# Side-chain swaps in an antibody Fv against a DinB-like protein

The target is a DinB-like domain-containing protein from Chloroflexota.

Target sequence: MATAAEMRQQLAANRAAFKEALSALGGKWEQAAPDDEWTPRKVAEHAIGADVLFSTRCLEAMQSKPSEWERKPLENLDTALATLDAATAIADRAYRYVEDHDLLKMGNPVTDTYPKNVGGILQNAIDHLAEHTATLKKRA

Starting Fv, with heavy (HC) and light (LC) chains each numbered sequentially: VH: EVKLVESGGDLVKPGGSLKLSCAASGFTFSDYKMSWVRQTPDKRLEWVATISEDGNLKYYPDSVKGRFTISRDNAKNTLYLQIDSLKSEDTAIYFCARLASSGVFRYWGQGTSVTVSS VL: DIVMTQSPATLSVTPGDRVSLSCRASQTIDNELHWYQQKSHESPRLLIKFASESASGIPSRFSGSGSGSDFTLSINSVEPEDVGVYYCQNYLFYSITFGGGTKLEIK

The predicted pose of the binder on its target:
């Protein structure tokens, strides 16, 4: 079983990889996607929104007040990168103090695919960023 | 033309094991997540497994978690489903399907039939 | 997980009728709802993606509408070859959910 520190480290690494993949898109931001795939813009809107959602669920489970967040359209790549930076700040606040004993605290990871605790929230956040990073790399 | 062909369905006894295969062609297999979806005799469709493009991330509903294992061999363009500890409720037609990043299933195989009977 | 509820369970119609099939999600899913048709002895066939976008090659008599949690598949003039079962489907955070299906049959 991964420690809280290992999960925080993996989440940070996955967010950095996502930012790198997002940055690499350049002029392909709204490039049409084949075969029922999301455009890069749609992928980024979904991935960043979900990242904030998982951070919010973790704050709630840790009995902390969630940050205010308003979902906005990501009109261009610069906006997407700035929005990801804001989401990163929320994530830092949410996960910074999570320790091993906190992983079993009851929480809502959104789906039954994950344990209904802080550990499940973190694991979903980790997996979700990895998934959408892979998708963005296919668009580059 | 995208083509998915399942095989390995059989009549098995409760508690047995079975490995299903899906041969893929007509697309770059390693670029796509793949799923198994089953259809029970009452015609309900039920998702049972998804695997990431590189095979490193695997997802299951609670109903099959711990008994089903999805895998892929990208060099052979083949998707697998290992089914252990078979139960009567696992009786179904098992479809291989290509999962788009959007969650859409445009391409399905013909299905392979699994029957669990004493 | 999201529960997808389809109604009616069975719909018996006369060719030429306009029909509507309902799908309701247990929580909002925006437009992340897809429709499939399955004819006897066939694999499911994608009809509508993202609630309202026709898949390539689908007859124009099929249309989808709705957003949030209530969705409708419409067939504006049913033809005999439309007999089959219709499913709605959602994908959310690695969870994939199908509705129970609506069987369309000719009187």
């Amino acid at each position: 079983m991964a420690t809280a520190a290992e999960m925080r480290q993996q989440l940070a690494a996955n967010r950095a990889a996502f930012k790198e993949a997002l940055s690499a898109l350049g002029g392909k931001w709204e490039q049409a996607a084949p075969d029922d795939e999301w455009t890069p813009r749609k992928v980024a809107e979904h991935a960043i929104g979900a990242d904030v959602l998982f951070s919010t669920r973790c704050l709630e489970a840790m009995q902390s007040k969630p940050s205010e967040w308003e979902r906005k359209p990501l009109e261009n790549l610069d906006t997407a990168l700035a929005t990801l930076d804001a989401a990163t700040a929320i994530a830092d606040r949410a996960y910074r103090y999570v320790e091993d004993h906190d992983l079993l605290k009851m929480g809502n990871p959104v789906t039954d695919t994950y344990p209904k605790n802080v550990g499940g929230i973190l694991q979903n956040a980790i997996d979700h960023l990895a998934e959408h990073t892979a998708t963005l790399k296919k668009r580059a | 033309e995208v083509k998915l062909v399942e095989s390995g369905g059989d009549l098995v006894k409760p508690g047995g094991s079975l490995k299903l295969s899906c041969a893929a062609s007509g697309f770059t297999f390693s670029d796509y997540k793949m799923s198994w979806v089953r259809q029970t005799p009452d015609k309900r469709l039920e998702w049972v497994a998804t695997i990431s493009e590189d095979g490193n991330l695997k997802y299951y509903p609670d109903s099959v978690k711990g008994r089903f294992t999805i895998s892929r061999d990208n060099a052979k363009n083949t998707l697998y489903l290992q089914i252990d500890s078979l139960k009567s409720e696992d009786t179904a037609i098992y479809f291989c399907a290509r999962l788009a990043s959007s969650g859409v299933f445009r391409y399905w195989g013909q299905g392979t039939s699994v029957t669990v009977s004493s | 997980d999201i529960v997808m509820t389809q109604s009616p369970a069975t719909l018996s119609v006369t060719p030429g009728d306009r029909v509507s099939l309902s799908c309701r999600a247990s929580q909002t899913i925006d437009n992340e709802l897809h429709w499939y048709q399955q004819k006897s002895h066939e694999s499911p066939r994608l009809l509508i993606k993202f609630a309202s976008e026709s898949a390539s090659g689908i007859p124009s008599r099929f249309s989808g509408s709705g957003s949030g949690s209530d969705f409708t598949l419409s067939i504006n003039s049913v033809e005999p070859e439309d007999v089959g079962v219709y499913y709605c489907q959602n994908y959310l955070f690695y969870s994939i959910t199908f509705g129970g299906g609506t069987k369309l049959e000719i009187k």

None of these binders has been made or assayed, and every structure and outcome is computed.

## Step 1: HC A100L + LC F93N

HC Ala100 rests on target Asp36, while LC Phe93 lies against target Ala50, Leu53, Phe54, Val110 and His128. Would these swaps improve the binder?

Probably not; it looks worse. Leu100 adds contact with target Glu37. Asn93 hydrogen-bonds to target Asn124 but leaves Ala50, Leu53 and His128. Uncovering this largely hydrophobic patch may be costly, though either swap could be responsible.

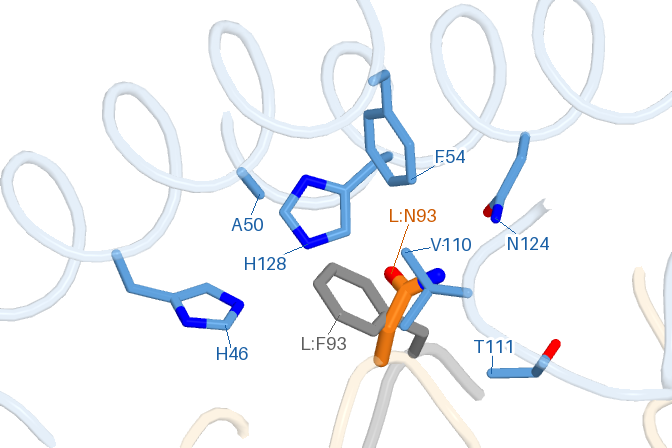
LC F93N near target Ala50, Phe54 and Asn124, with the old side chain gray, the new one orange and target residues blue. In every panel, a dashed line is a polar contact in that particular model; the description keeps to bonds found in a majority of the models.

## Step 2: HC S102F + LC E32D

HC Ser102 hydrogen-bonds to the target's Asp36 backbone and touches its Trp38. LC Glu32 forms a salt bridge with target Lys42. Is this variant predicted to bind more strongly than the best design so far?

No, far more weakly. No reliable pose emerges, so the new contacts are unknown. Phenylalanine may be too bulky here, but the two swaps cannot be separated.

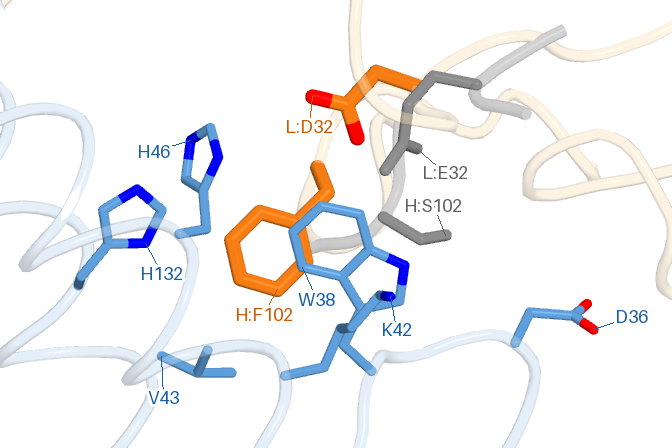
HC S102F + LC E32D near target Asp36, Trp38 and Lys42.

## Step 3: HC A100I + HC S101R

HC Ala100 touches target Asp36, and neighboring Ser101 hydrogen-bonds to target Glu37 and the Trp38 backbone. How do these swaps affect predicted affinity?

It falls sharply, and the binder cannot be placed with confidence. Enlarging adjacent CDR-H3 residues may crowd the target's loop.

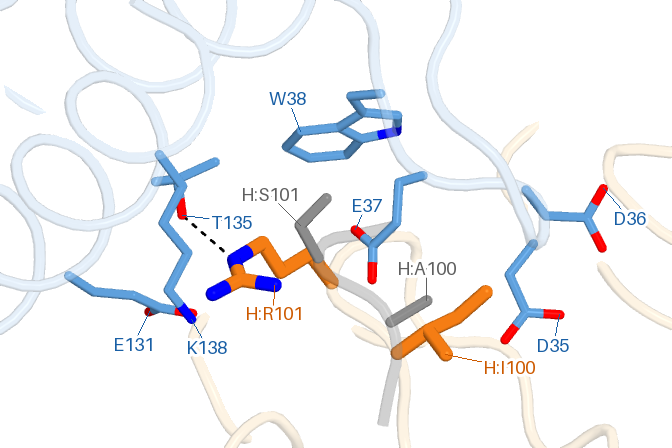
HC A100I + HC S101R near target Asp36, Glu37 and Trp38.

## Step 4: HC R98K

HC Arg98, in CDR-H3, forms a salt bridge with target Asp35. Which is expected to bind more tightly, the variant or the best design so far?

Neither; they look equivalent, and Arg98 stays. Lysine keeps the charge but makes no lasting target contact, suggesting that this bridge contributes little.

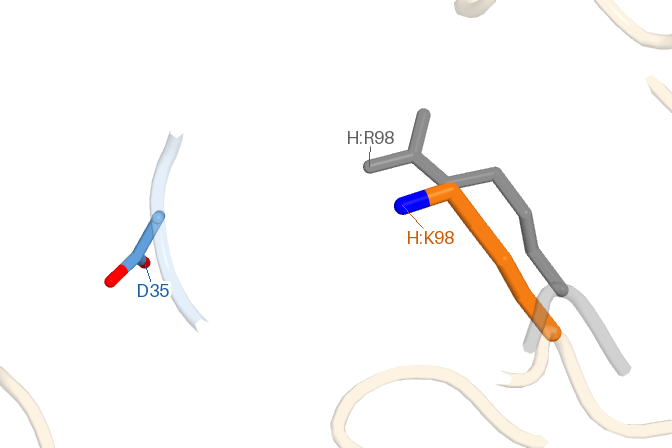
HC R98K near target Asp35.

## Step 5: HC S102N

HC Ser102 sits against target Trp38 and hydrogen-bonds to the Asp36 backbone. Would asparagine make the binder better?

Probably not; it looks unchanged, so serine remains. Asn102 preserves both interactions, which likely explains the tolerance, while contacts elsewhere come and go.

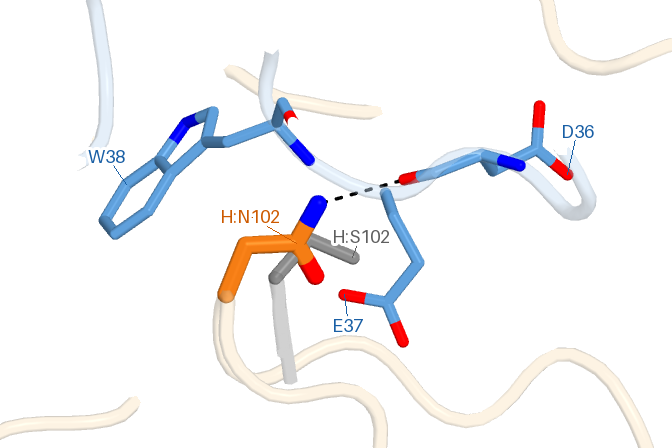
HC S102N near target Asp36, Glu37 and Trp38.

## Step 6: HC R106W

HC Arg106, in CDR-H3, pairs its charge with target Asp36. Is the tryptophan variant predicted to be the stronger binder?

No, weaker. Trp106 lies against target Asp35 and Asp36 but cannot balance their charge. LC Lys49 also loses its bridge to Asp36, although HC Arg98 gains one. This acidic loop seems to prefer a cation to an aromatic ring.

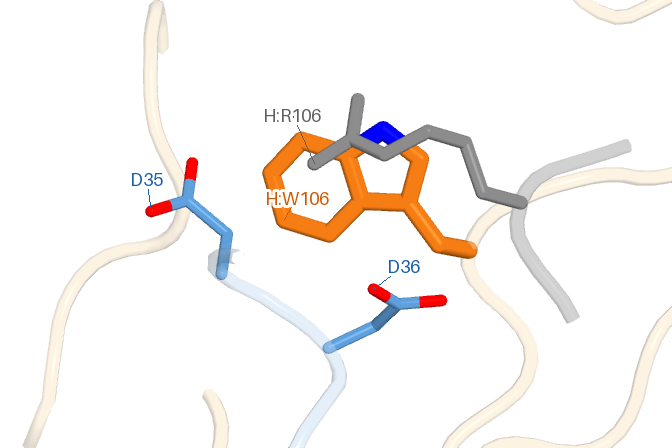
HC R106W near target Asp35 and Asp36.

## Step 7: HC V104H + LC F93T

HC Val104 touches target Asp36, and LC Phe93 covers the patch around target Leu53. What happens to predicted affinity?

It decreases. His104 adds a hydrogen bond to the target's Asp36 backbone, while Thr93 leaves the patch for target Tyr114 and Asn124. The pose shifts, breaking HC Lys33's salt bridge with target Glu131. Losing the ring is again a plausible cause, though not an isolated one.

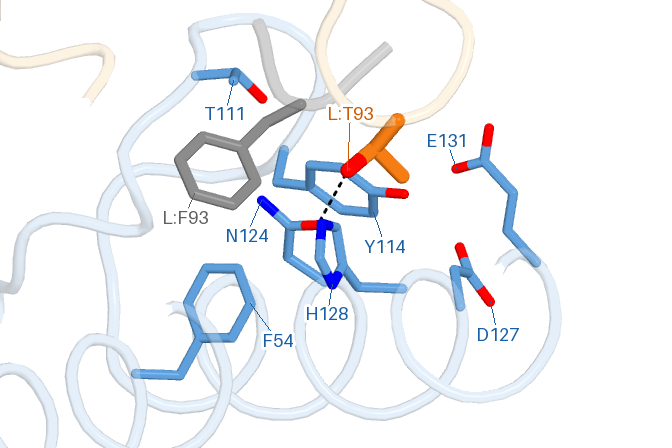
LC F93T near target Phe54, Tyr114 and Asn124.

## Step 8: HC L57M + HC S102W

HC Leu57, in CDR-H2, contacts target Asp127, and HC Ser102 meets target Asp36 and Trp38. Which should bind more tightly, the variant or the best design so far?

The best design so far is predicted to win easily, and the variant has no dependable pose. As in step 2, a large ring at HC 102 may not fit, although methionine could contribute.

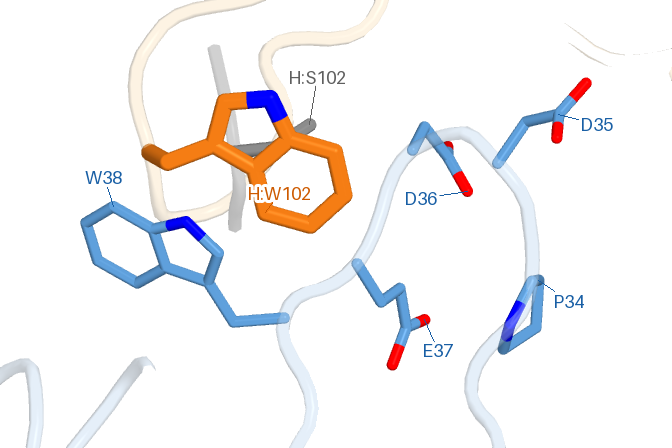
HC S102W near target Asp36, Glu37 and Trp38.

## Step 9: LC Y94L

LC Tyr94, in CDR-L3, touches target Tyr114, Asp127, His128 and Glu131, hydrogen-bonding to Glu131 and the backbones of Asp127 and His128. Would leucine improve the binder?

Probably, yes, and the swap is carried forward. Leu94 gives up the hydrogen bonds and Tyr114 but still touches the other three residues, and HC Tyr59 now reaches Asp127. A smaller side chain may sit more comfortably against this helix.

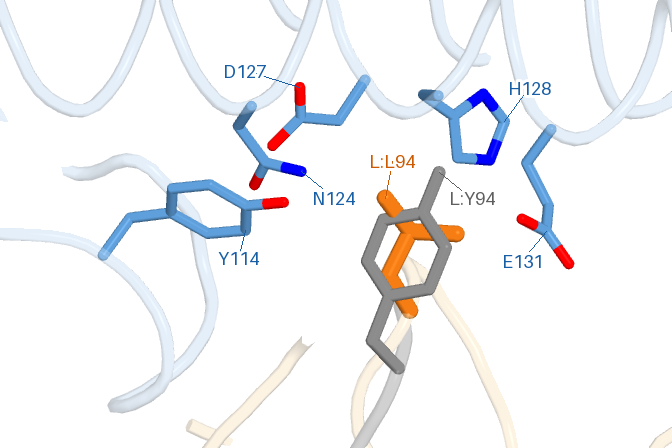
LC Y94L near target Asp127, His128 and Glu131.

## Step 10: LC E32D

LC Glu32, in CDR-L1, now touches target Trp38 as well as pairing with Lys42. Is the aspartate variant predicted to beat the best design so far?

Yes, it looks stronger, and Asp32 joins Leu94. The salt bridge survives, while LC Phe93 gains target His46 and Thr111. The shorter acid may let the surfaces settle closer. This also points toward S102F as the problem in step 2, though the background differs.

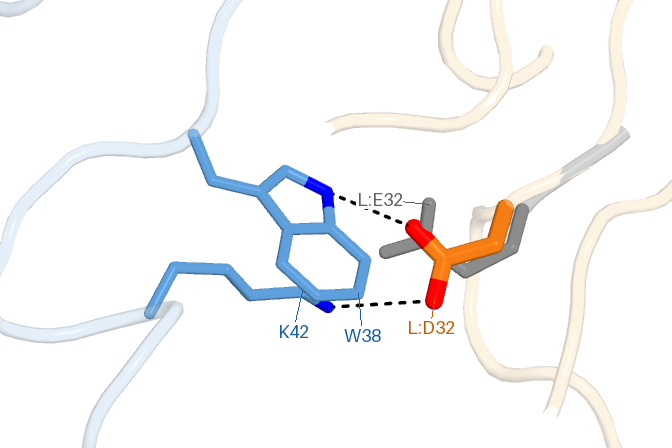
LC E32D near target Trp38 and Lys42.

## Step 11: HC S102A

HC Ser102 now touches target Glu37 and Trp38 and still hydrogen-bonds to the Asp36 backbone. What does removing its hydroxyl do to predicted affinity?

Affinity drops. Ala102 keeps the packing but loses the hydrogen bond. Since asparagine retained that bond and was tolerated, it probably matters.

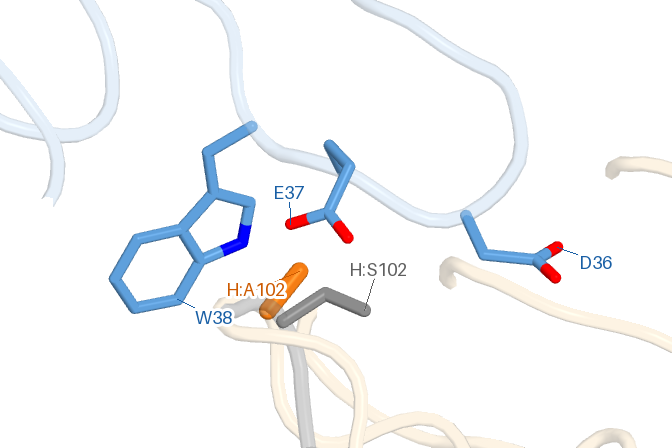
HC S102A near target Asp36, Glu37 and Trp38.

## Step 12: LC L94Y

LC Leu94 rests on target Asp127, His128 and Glu131, and this swap restores tyrosine with LC Asp32 present. Which version is expected to bind more tightly?

The leucine version, by a wide margin. Tyr94 regains target Tyr114 and its backbone hydrogen bonds, while HC Tyr59 loses a bond to target Glu131. As in step 9, fit appears to outweigh the ring's extra contacts.

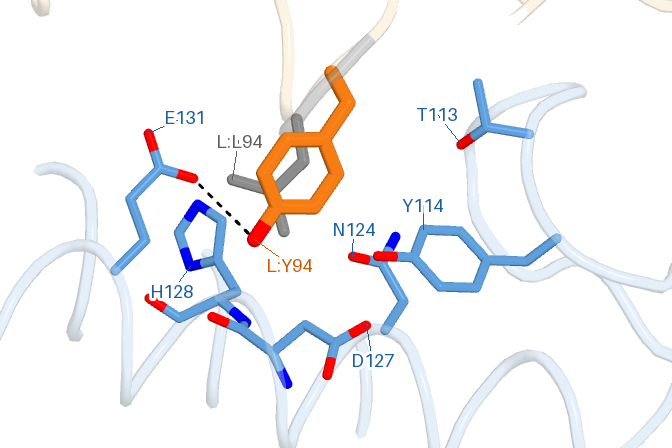
LC L94Y near target Tyr114, Asp127, His128 and Glu131.

## Step 13: LC D32Y

LC Asp32 forms a salt bridge with target Lys42. Would tyrosine make the binder better?

Probably not; it looks much worse. Tyr32 touches target Trp38 and hydrogen-bonds to His46, but these gains apparently cannot replace the lost charge pair.

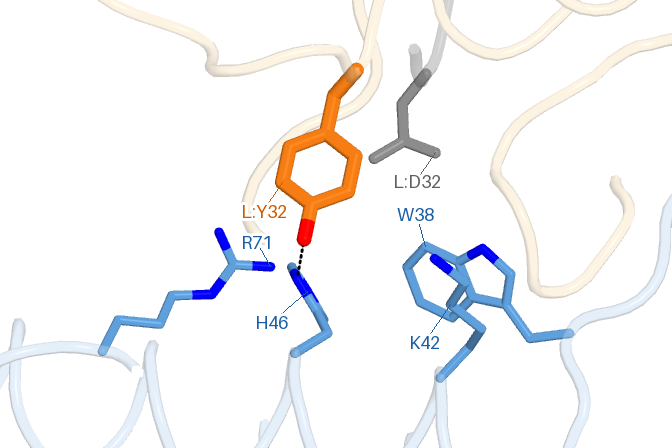
LC D32Y near target Trp38, Lys42 and His46.

## Step 14: LC K49H

The framework residue LC Lys49 now forms salt bridges with target Asp35 and Asp36. Is the histidine variant predicted to be stronger than the best design so far?

No, far weaker. His49 only grazes Asp35. Shorter and mostly uncharged at neutral pH, histidine is likely a poor partner for these acids.

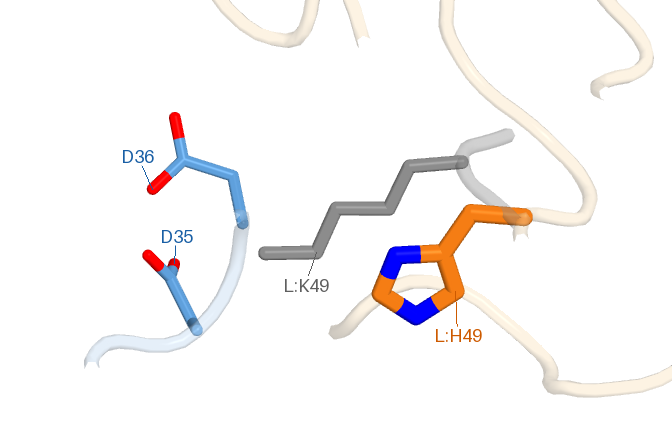
LC K49H near target Asp35 and Asp36.

## Step 15: HC S101V

HC Ser101 hydrogen-bonds to target Glu37 through both backbone and side chain, and also to the Trp38 backbone. How does valine affect predicted affinity?

It falls steeply. Val101 touches target Trp38 and Thr135 but keeps only its backbone bond to Glu37. This site seems to need a polar side chain.

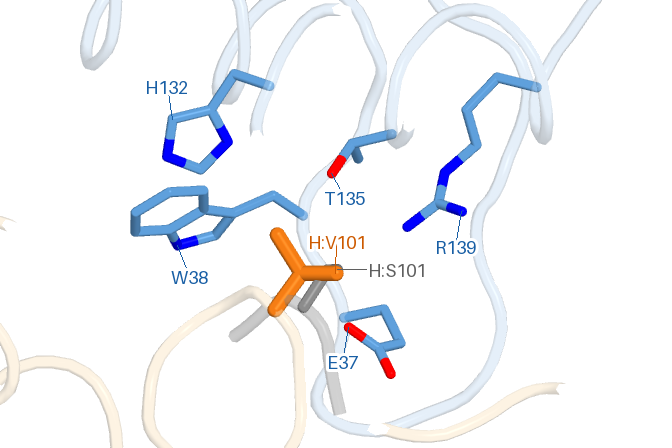
HC S101V near target Glu37, Trp38 and Thr135.

## Step 16: HC V104H + LC D32M

HC Val104 lies against target Asp36, and LC Asp32 pairs with target Lys42. Which should bind more tightly, the variant or the best design so far?

The prediction strongly favors the best design so far. His104 again bonds to the target's Asp36 backbone, while Met32 trades the salt bridge for contact with target Trp38 and His46. That echoes step 13, but histidine, present in both this setback and step 7, may share the blame.

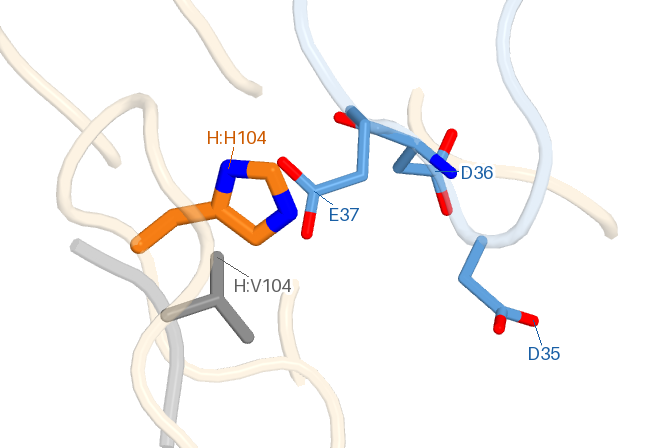
HC V104H near target Asp35, Asp36 and Glu37.

## Step 17: HC Y59Q + HC S101D

HC Tyr59, in CDR-H2, now touches and hydrogen-bonds to target Glu131. HC Ser101 bonds to target Glu37 and Trp38. Would these swaps improve the binder?

Probably, yes, and both are kept. Gln59 hydrogen-bonds to target Tyr114. Asp101 retains its backbone bond to Glu37, bonds to target Thr135 and forms a salt bridge with target Lys138. These gains may outweigh repulsion from nearby target Glu37 and Glu131, but neither swap can be credited alone.

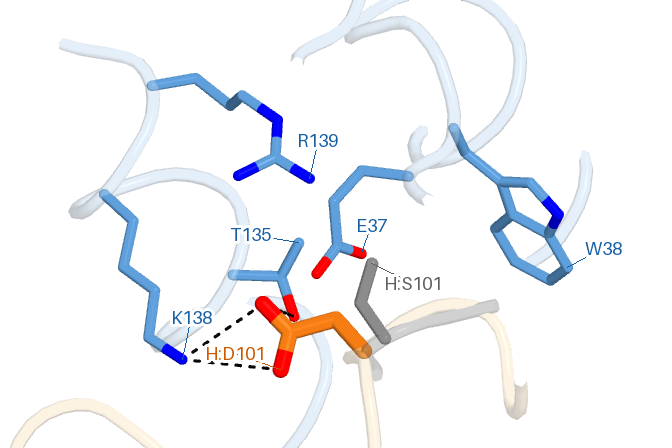
HC S101D near target Glu37, Thr135 and Lys138.

## What the target wants

The best design overall carries HC Y59Q + HC S101D + LC E32D + LC Y94L. It is predicted to bind far better than the start, with a confidently modelled interface.

Final sequence: VH: EVKLVESGGDLVKPGGSLKLSCAASGFTFSDYKMSWVRQTPDKRLEWVATISEDGNLKQYPDSVKGRFTISRDNAKNTLYLQIDSLKSEDTAIYFCARLADSGVFRYWGQGTSVTVSS VL: DIVMTQSPATLSVTPGDRVSLSCRASQTIDNDLHWYQQKSHESPRLLIKFASESASGIPSRFSGSGSGSDFTLSINSVEPEDVGVYYCQNYLFLSITFGGGTKLEIK

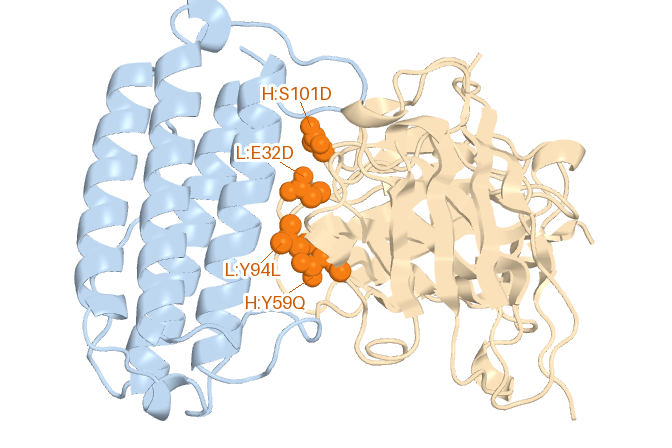
The final complex, with the target pale blue, the binder pale orange and changed side chains as orange spheres.

The predictions favor matched charges: LC Lys49 and HC Arg106 against target Asp35 and Asp36, and a short acid at LC 32 against target Lys42. Along the target's Asp36–Trp38 loop, they favor a small hydrogen-bonding residue at HC 102 and a polar one at HC 101. Aspartate there reaches target Lys138, though it appears only alongside HC Gln59.

In CDR-L3, they favor leucine over tyrosine at LC 94, against target Asp127, His128 and Glu131. Phenylalanine at LC 93 seems worth keeping on the patch around target Leu53, although its replacements come only in paired swaps.

Avoid neutralizing LC 32, LC 49 or HC 106, or making HC 101 or 102 nonpolar. Be wary, too, of bulky residues at HC 100–102, since every variant carrying one there looks worse.